# Designing a small binder for the toxin RelE

How can a small protein cover a surface where greasy side chains, charged groups and exposed backbone lie side by side? That is the problem posed by this site on the addiction module toxin RelE.

Target sequence: MQTIVELPEFIRASEGLFSDEEKRSLINYLAVHPQSGDLIRGTGGIRKLRWAIQGKGKSGGARVIYYYHNETIPLFLLTAFGKNEKANISPAERNDLAKLTNLLQKHYGDKNE

Starting binder: DDDDEEDLAIFLRSWIKFVKENPTYDVRIYRNGKYTEIIFDLKKKNTKIYSEDSPEEFSKEFIEEVLFFFFLFLKLIKELQ

A model of the two together, with the target as the first chain:
């Protein structure tokens, strides 16, 4: 089973989003199915998983953002947020995202590609 | 997927805000059905490990890998500001 690490922002975000039971179910699911989230292309391992919130169903639930490289390092839970959040991306933010994804690919990118 | 870029932007903004507002950090490790909490205080330059289970379940090398990922990520987030 995969080791799961909750980073501080995920701890904060999940307390406002999931019940304790929902969070335990999420973590147990990812421990068994670390690749179940959709890989975000070009990131070298950032995945997003849709997870149901009580009373909302899967399509109205949350997004869980995590980093998974492979079984040799922990799966890192990065953050979570409700599906109905929207963002307008500025040019500066697009640059910052590129820096983040490039760094992750350099340090943890899949060598088998 | 059209949502990917928006989701990454929300992720990045949330982390930038979190880093600006918090002087201490905690990390929770879930393994073998058990939780261990690690708390670091950057002002005091120390790390405290709290676990209801024995700390010897985590090697020094494993703890260093967790801290390496977190501090690498944290450093990147701070540089974006």

Every structure here is computed, and each effect on binding is a prediction from the modelled interface rather than a measurement. Each candidate changes the binder and is compared with the working design, the best so far.

## Candidate 1

In the binder's first helix, Glu5 pairs with target Arg94, while Trp15 touches target Leu7, Glu9 and Leu78. Strand residue Tyr25 meets target Pro8, and second-helix Leu72 meets target Leu103. Are Glu5Phe, Trp15Gln, Tyr25Phe and Leu72Ile likely to reinforce the interaction?

No, they likely undermine it. Phe25 and Ile72 keep their partners, but Phe5 forfeits the salt bridge and Gln15 only grazes target Glu9. Losing tryptophan's broad ring is a plausible cause.

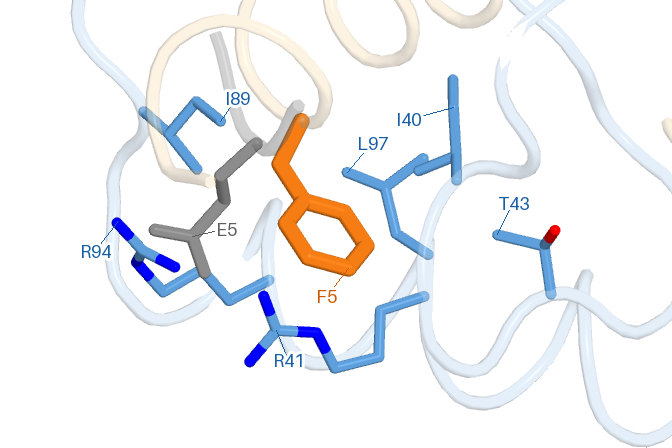
Glu5Phe near target Ile40, Ile89 and Arg94, with the old side chain gray, the new orange and target residues blue. Throughout, dashed lines are the polar contacts of just the one model drawn; some don't hold up in repeat predictions, and the text doesn't count them.

## Candidate 2

Binder Leu8 rests on target Ile40, Ile46 and Leu97, Phe11 on target Ile65, Leu78, Thr79 and Leu100, and strand residue Val27 on target Pro8. Do Leu8Phe, Phe11Leu, Trp15Met and Val27Ser make a better predicted binder?

No, a far worse one. Phe8 leaves target Ile40, Leu11 reaches less, Met15 loses the hydrogen bond to target Leu78's backbone, and Ser27 makes only glancing contact. Several hydrophobic fits probably suffer together.

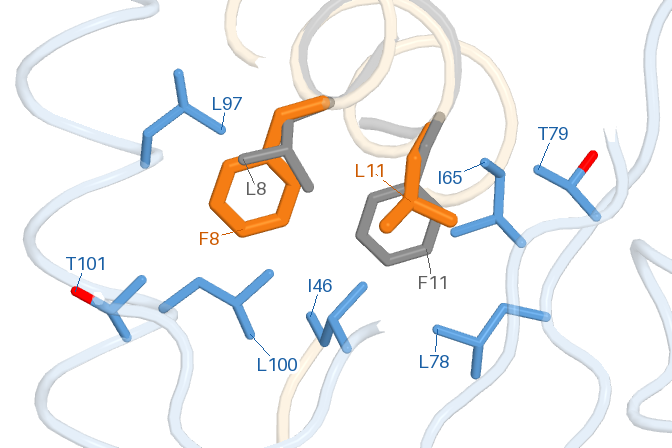
Phe11Leu and Leu8Phe among target Ile46, Ile65, Leu78 and Leu97.

## Candidate 3

In the binder's second helix, Glu65 has no steady partner and Val66 touches target Val5. Is the Glu65Arg, Val66Ile variant expected to bind worse?

No, about equally, so the working design stands. Arg65 hydrogen-bonds to target Thr72's backbone and Ile66 keeps target Val5, though neighboring contacts lapse, perhaps offsetting any gain.

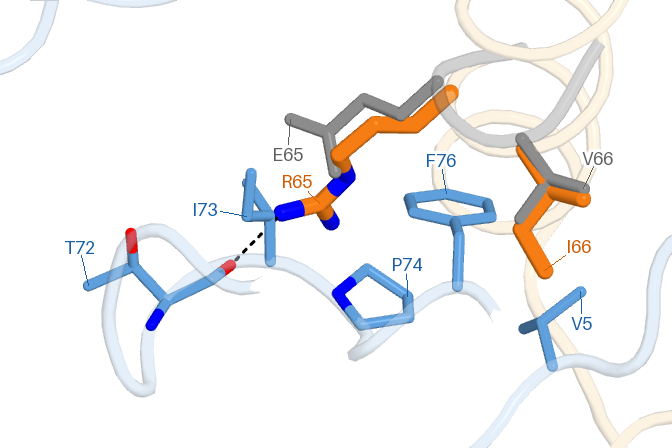
Glu65Arg and Val66Ile near target Val5, Thr72 and Pro74.

## Candidate 4

Binder Glu5 pairs with target Arg94, and Trp15 both covers and hydrogen-bonds to target Leu78. Are Glu5Asp and Trp15Tyr likely to strengthen the interaction?

No, they likely weaken it. The salt bridge and hydrogen bond survive, but Tyr15 misses target Leu7, suggesting that ring size matters.

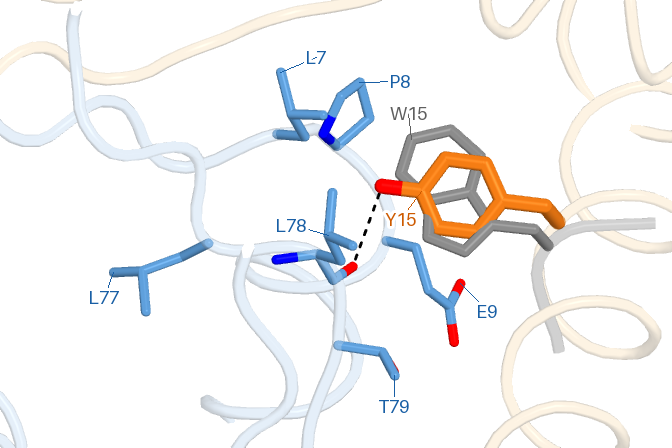
Trp15Tyr beside target Leu7, Glu9 and Leu78.

## Candidate 5

Binder Asp7, in the first helix, pairs with target Lys48 and Arg63, and Trp15 spans target Leu7 and Leu78. Do Asp7Glu and Trp15Gly improve predicted binding?

No, they make it much worse. The longer Glu7 loses target Arg63, while glycine gives up the ring's packing and favors helices poorly. Either change could be responsible.

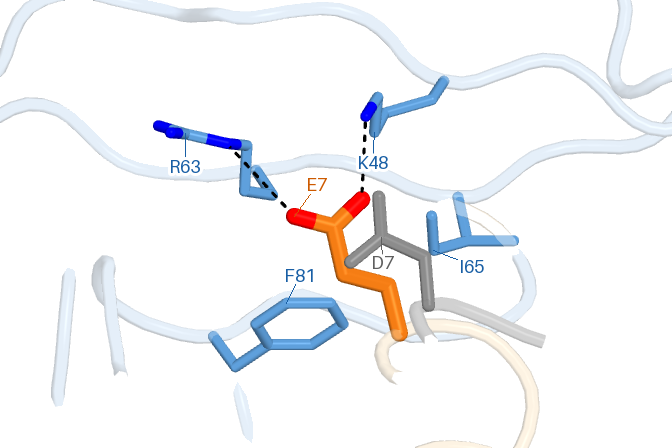
Asp7Glu near target Lys48, Arg63 and Phe81.

## Candidate 6

Binder Glu5 pairs with target Arg94, and strand residue Tyr35 touches target Ile27. In the second helix, Phe68 grazes target Tyr108 and Phe69 nestles among target Leu7, Tyr67, Phe76, Leu78 and Tyr108. Is the Glu5Ser, Tyr35Gln, Phe68Tyr, Phe69His variant predicted to bind worse?

No, about equally, and it is not kept. Ser5, Gln35 and Tyr68 contact little, so those positions appear forgiving. His69 retains a ring against target Phe76 and hydrogen-bonds to target Tyr108, possibly compensating for lost packing.

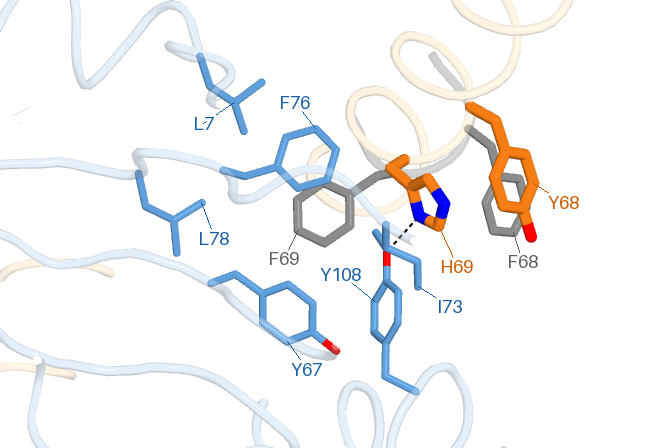
Phe69His and Phe68Tyr near target Phe76 and Tyr108.

## Candidate 7

Binder Asp26, in the first strand, brushes target Glu6 and Ile11, while second-helix Phe62 touches target Thr3 and Pro74. Are Asp26Thr and Phe62His likely to reinforce the interaction?

Yes, they likely do, and both enter the working design. Thr26 settles against target Ile11, and His62 keeps target Pro74. Threonine suits strands and removes a negative charge near target Glu6, which may help, although neither change is tried alone.

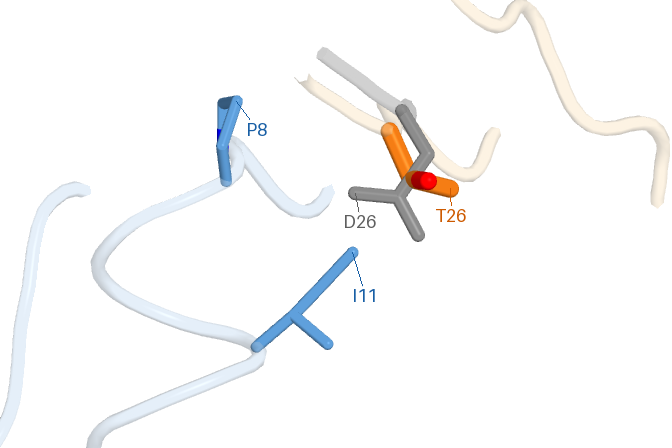
Asp26Thr beside target Pro8 and Ile11.

## Candidate 8

Binder Glu5 meets target Ile89 and Arg94, and His62 meets target Pro74. Do Glu5Asp and His62Glu make a better predicted binder?

No, it is little different, and neither is kept. Asp5 preserves its contacts, while Glu62 has no steady partner, so the Pro74 contact seems dispensable. This also points to Trp15Tyr as candidate 4's problem.

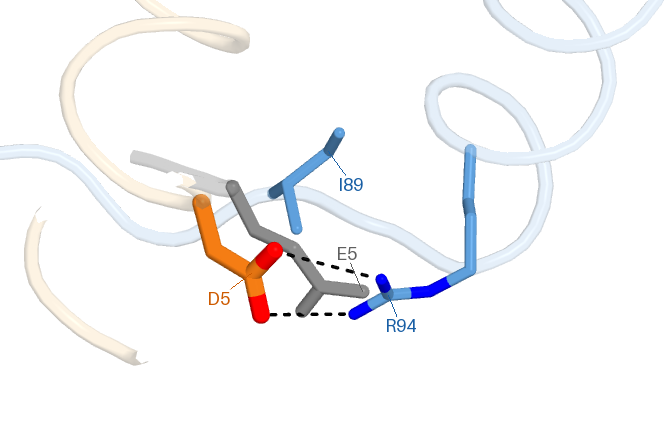
Glu5Asp beside target Ile89 and Arg94.

## Candidate 9

In the binder's first helix, Ser14 grazes target Glu9, and Phe18 lies on target Pro8, Glu9 and Arg12. Is the Ser14Ala, Phe18Tyr variant expected to bind worse?

No, about equally, leaving the working design unchanged. Ala14 rests against target Glu9 and Tyr18 keeps the same partners, so the added hydroxyl apparently contributes little.

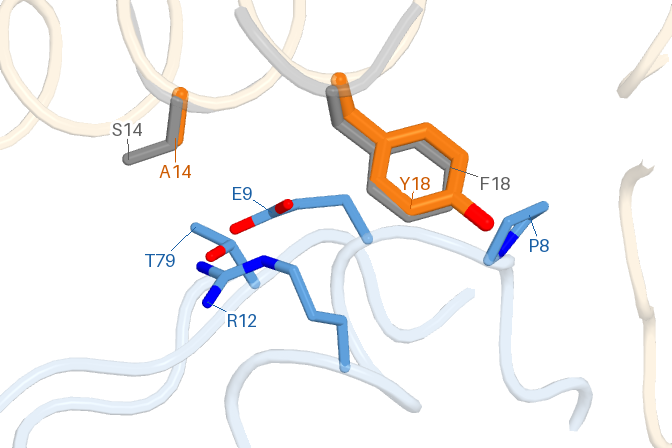
Phe18Tyr and Ser14Ala near target Pro8, Glu9 and Arg12.

## Candidate 10

Binder Val27 touches target Leu7 and Pro8, His62 target Pro74, Val66 target Val5 and Phe76, and Phe69 the hydrophobic cluster around target Leu78. Are Val27Glu, His62Thr, Val66Lys and Phe69Leu likely to strengthen the interaction?

No, they likely undermine it badly. Glu27 shifts to target Val5, Thr62 and Lys66 contact little, and Leu69 loses target Leu7, Tyr67 and Leu78. Putting charges against greasy surface is probably costly.

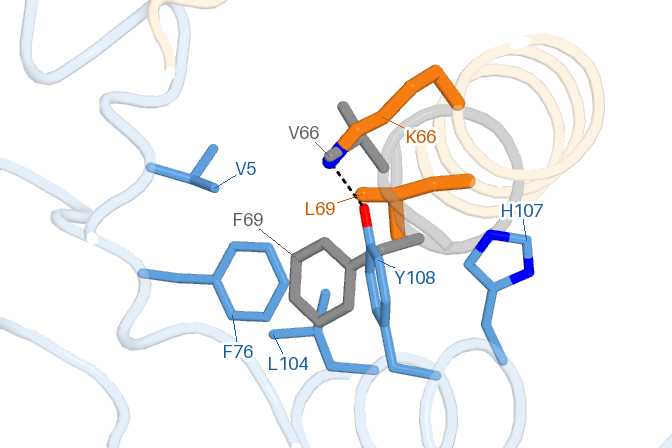
Phe69Leu and Val66Lys near target Val5, Phe76 and Tyr108, with the old binder laid onto the new pose.

## Candidate 11

Along the binder's first helix, Glu6 touches target Ala87, Leu8 target Ile40, Ile46 and Leu97, and Ala9 target Ile89. Second-helix Leu80 meets target Asp96. Do Glu6Asp, Leu8Met, Ala9Leu and Leu80Ala improve predicted binding?

No, it becomes far worse. Asp6 and Ala80 keep their partners, while Met8 loses target Leu97 and Leu9 reaches it instead. The extra bulk may disturb the helix's seating, but the contacts do not clearly explain so large a drop.

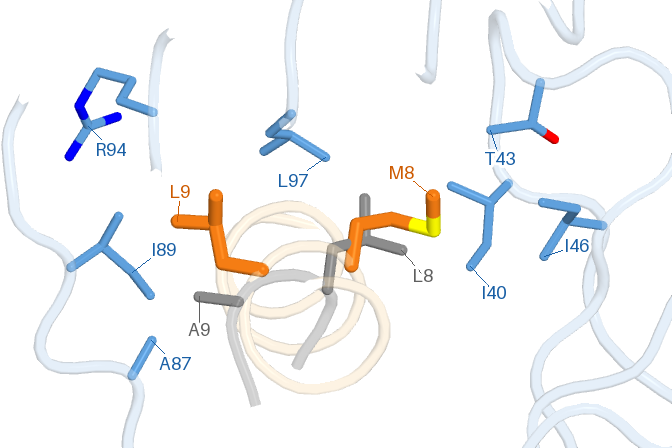
Leu8Met and Ala9Leu among target Ile40, Ile46, Ile89 and Leu97.

## Candidate 12

Binder Arg31, in the first strand, hydrogen-bonds to target Thr3, and Phe69 fills the cluster around target Phe76. Is the Arg31His, Phe69Leu variant predicted to bind worse?

Yes, worse. His31 keeps the hydrogen bond, but Leu69 retains only target Phe76. Since histidine is tolerated at position 69, a flat ring may matter more than greasiness alone.

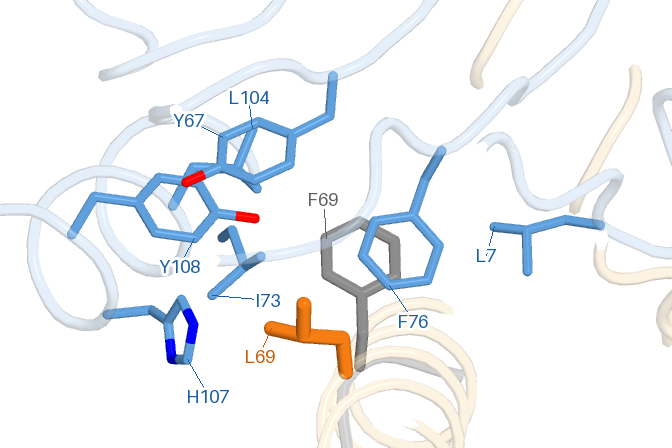
Phe69Leu among target Leu7, Tyr67, Phe76 and Tyr108.

## Candidate 13

Binder Tyr25 covers target Pro8, while Glu65 now touches target Ile73 and Pro74 and hydrogen-bonds to target Tyr108. Are Tyr25Asp and Glu65Leu likely to reinforce the interaction?

No, they likely weaken it. Asp25 scarcely reaches the proline, a natural partner for aromatic rings, and Leu65 cannot make the hydrogen bond. Either loss could matter.

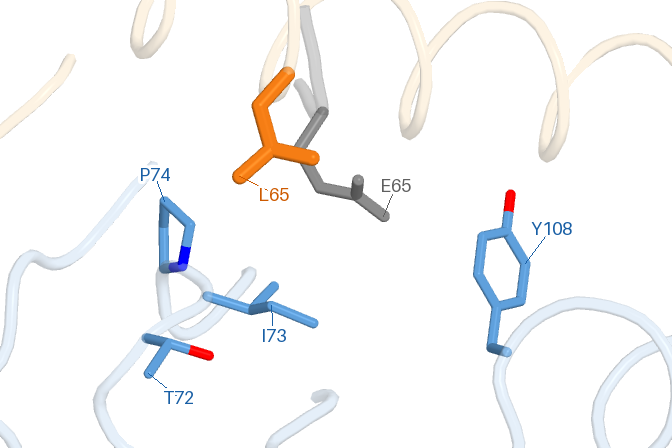
Glu65Leu near target Ile73, Pro74 and Tyr108.

## Candidate 14

Binder Asp3, in the first helix, grazes target Lys48 and Arg63. Glu5 pairs with target Arg94, Phe18 covers target Pro8, and Arg31 bonds to target Thr3. Do Asp3Glu, Glu5Gly, Phe18Leu and Arg31Lys make a better predicted binder?

No, it is much the same, and none is kept. Glu3 pairs with target Arg50 and Arg63, perhaps offsetting the bonds that Gly5 and Lys31 lose. Leu18 keeps its partners without needing a ring.

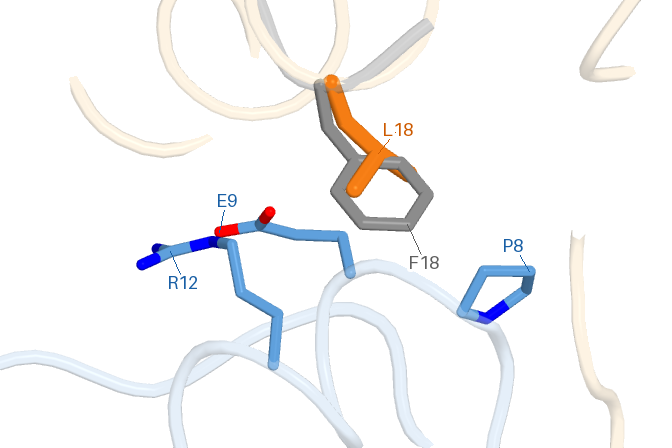
Phe18Leu against target Pro8, Glu9 and Arg12.

## Candidate 15

Binder Asp4, in the first helix, pairs with target Lys48, and Glu6 touches target Ala87. In the second helix, Phe68 meets target His107 and Tyr108, and Phe73 target Leu100. Is the Asp4Met, Glu6Ser, Phe68Leu, Phe73Ala variant expected to bind worse?

Yes, far worse. Ser6 bonds to target Ala87's backbone, but Met4 loses the salt bridge, Leu68 loses target Tyr108, and Ala73 has no steady partner. Lost charge and lost bulk may both contribute.

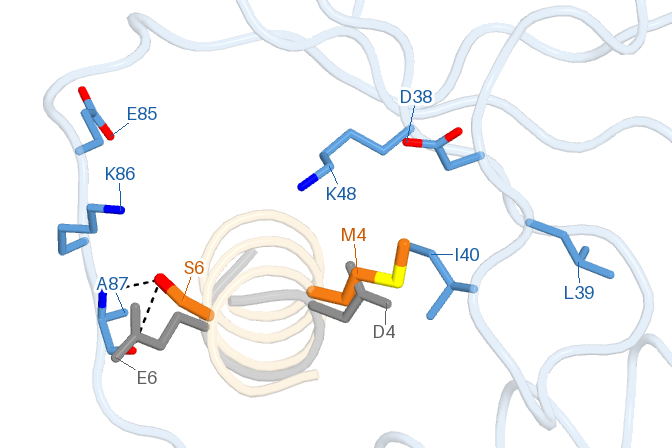
Asp4Met and Glu6Ser near target Ile40, Lys48 and Ala87.

## Candidate 16

Binder Asp3 and Asp4 face target Lys48, and Trp15 bonds to target Leu78. Strand residue Arg28 pairs backbones with target Glu6, close to the positive target Lys23. Are Asp3Glu, Asp4Tyr, Trp15Leu and Arg28Tyr likely to strengthen the interaction?

No, they likely undermine it severely. Glu3 gains salt bridges and Tyr28 keeps the backbone pairing, but Tyr4 loses target Lys48 and Leu15 barely makes contact. Those two losses are the likelier causes.

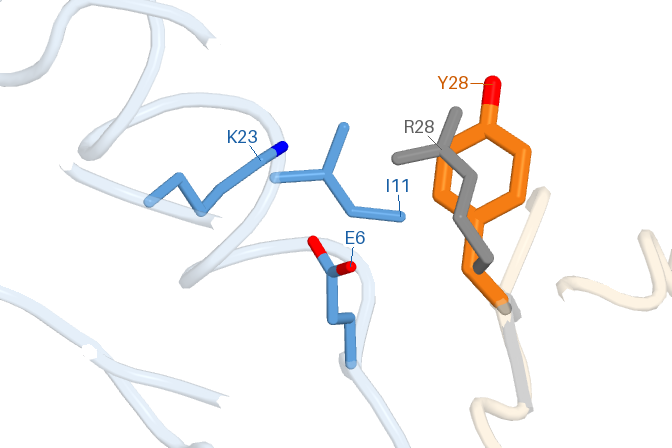
Arg28Tyr near target Glu6, Ile11 and Lys23.

## Candidate 17

Binder Asp3 grazes target Lys48, Phe11 touches target Leu78, Thr79 and Leu100, Leu12 target Leu97, and His62 target Pro74. Do Asp3Asn, Phe11Leu, Leu12Val and His62Glu improve predicted binding?

No, it stays about level, and none is kept. Asn3 and Val12 preserve their contacts, Glu62 has none, and Leu11 loses only target Leu100. Position 11 apparently needs no ring, so candidate 2's drop probably arises elsewhere.

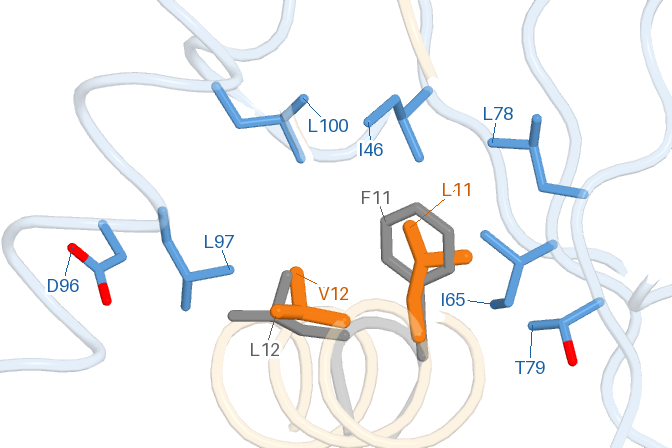
Phe11Leu and Leu12Val near target Leu78, Leu97 and Leu100.

## Candidate 18

Binder Phe11 rests on target Leu78, and Arg28 on target Glu6 and Ile11, near target Lys23. In the second helix, Leu72 meets target Leu103 and His107, while Lys78 has no steady partner. Is the Phe11Met, Arg28Ile, Leu72Ile, Lys78Arg variant predicted to bind worse?

No, better, and all four changes enter the working design. Flexible Met11 trades target Leu100 for Ile65. Ile28 keeps the backbone pairing, suits a strand and removes the like-charge encounter. Ile72 keeps its partners and Arg78 still has none. Positions 11 and 28 are plausible sources of the gain, but neither is isolated.

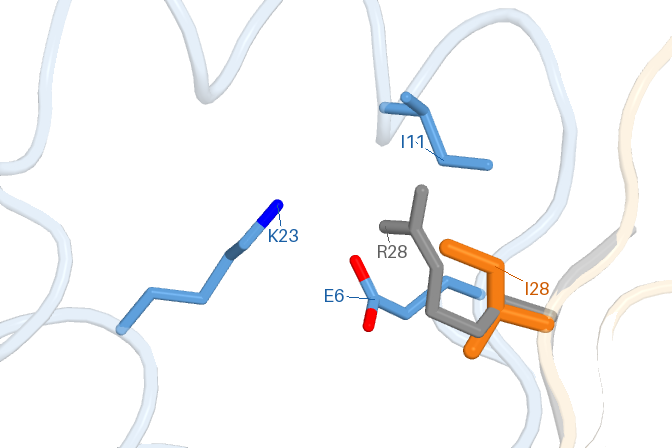
Arg28Ile near target Glu6, Ile11 and Lys23.

## Candidate 19

Binder Val27 lies on target Leu7 and Pro8, and His62 now has no steady partner. Are Val27Pro and His62Glu likely to reinforce the interaction?

No, they likely weaken it greatly. Pro27 loses target Leu7, its strand neighbors shed contacts, and Glu62 stays unengaged. Because His62Glu is tolerated earlier, strand distortion by proline is the likely cause.

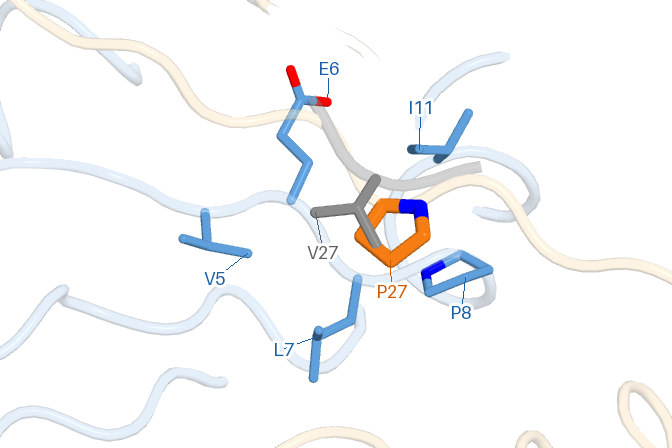
Val27Pro beside target Glu6, Leu7 and Pro8.

## The resulting design

Candidate 18 is the best overall, with a confidently modelled interface and far better predicted binding than the start. It carries Phe11Met, Asp26Thr, Arg28Ile, Phe62His, Leu72Ile and Lys78Arg.

Final binder: DDDDEEDLAIMLRSWIKFVKENPTYTVIIYRNGKYTEIIFDLKKKNTKIYSEDSPEEFSKEHIEEVLFFFFIFLKLIRELQ

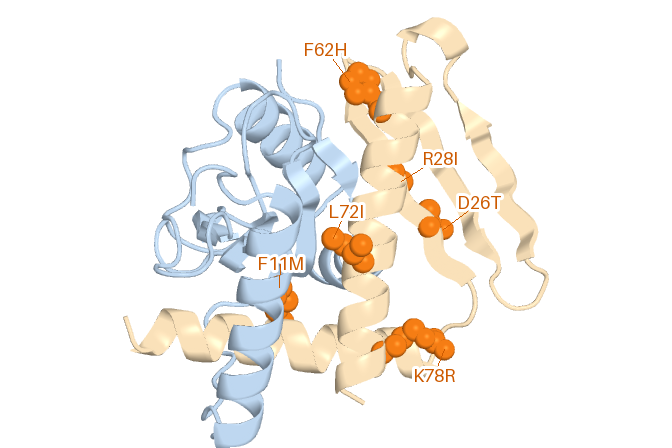
The whole final complex, with the target pale blue, the binder pale orange and changed side chains as orange spheres.

## What RelE wants from a binder

In the binder's first helix, the predictions favor Asp4 and Asp7 facing target Lys48 and Arg63, Leu8 against target Ile40 and Ile46, a hydrophobic residue such as methionine at 11, and Trp15 reaching target Leu7 and Leu78. Every candidate replacing Trp15 fares worse, though always alongside other changes.

In the binder's strand, they favor backbone pairing with target Ile4 and Glu6, a ring at 25, and uncharged, beta-branched residues at 26 to 28. In the second helix, they favor a ring at 69 and hydrophobic side chains at 66, 72 and 73. Binder positions 3, 5, 18 and 62 appear more forgiving.

The predictions argue against proline or polar residues at binder position 27, charges against the hydrophobic patch around target Val5 and Leu7, and giving up the acids that face target Lys48.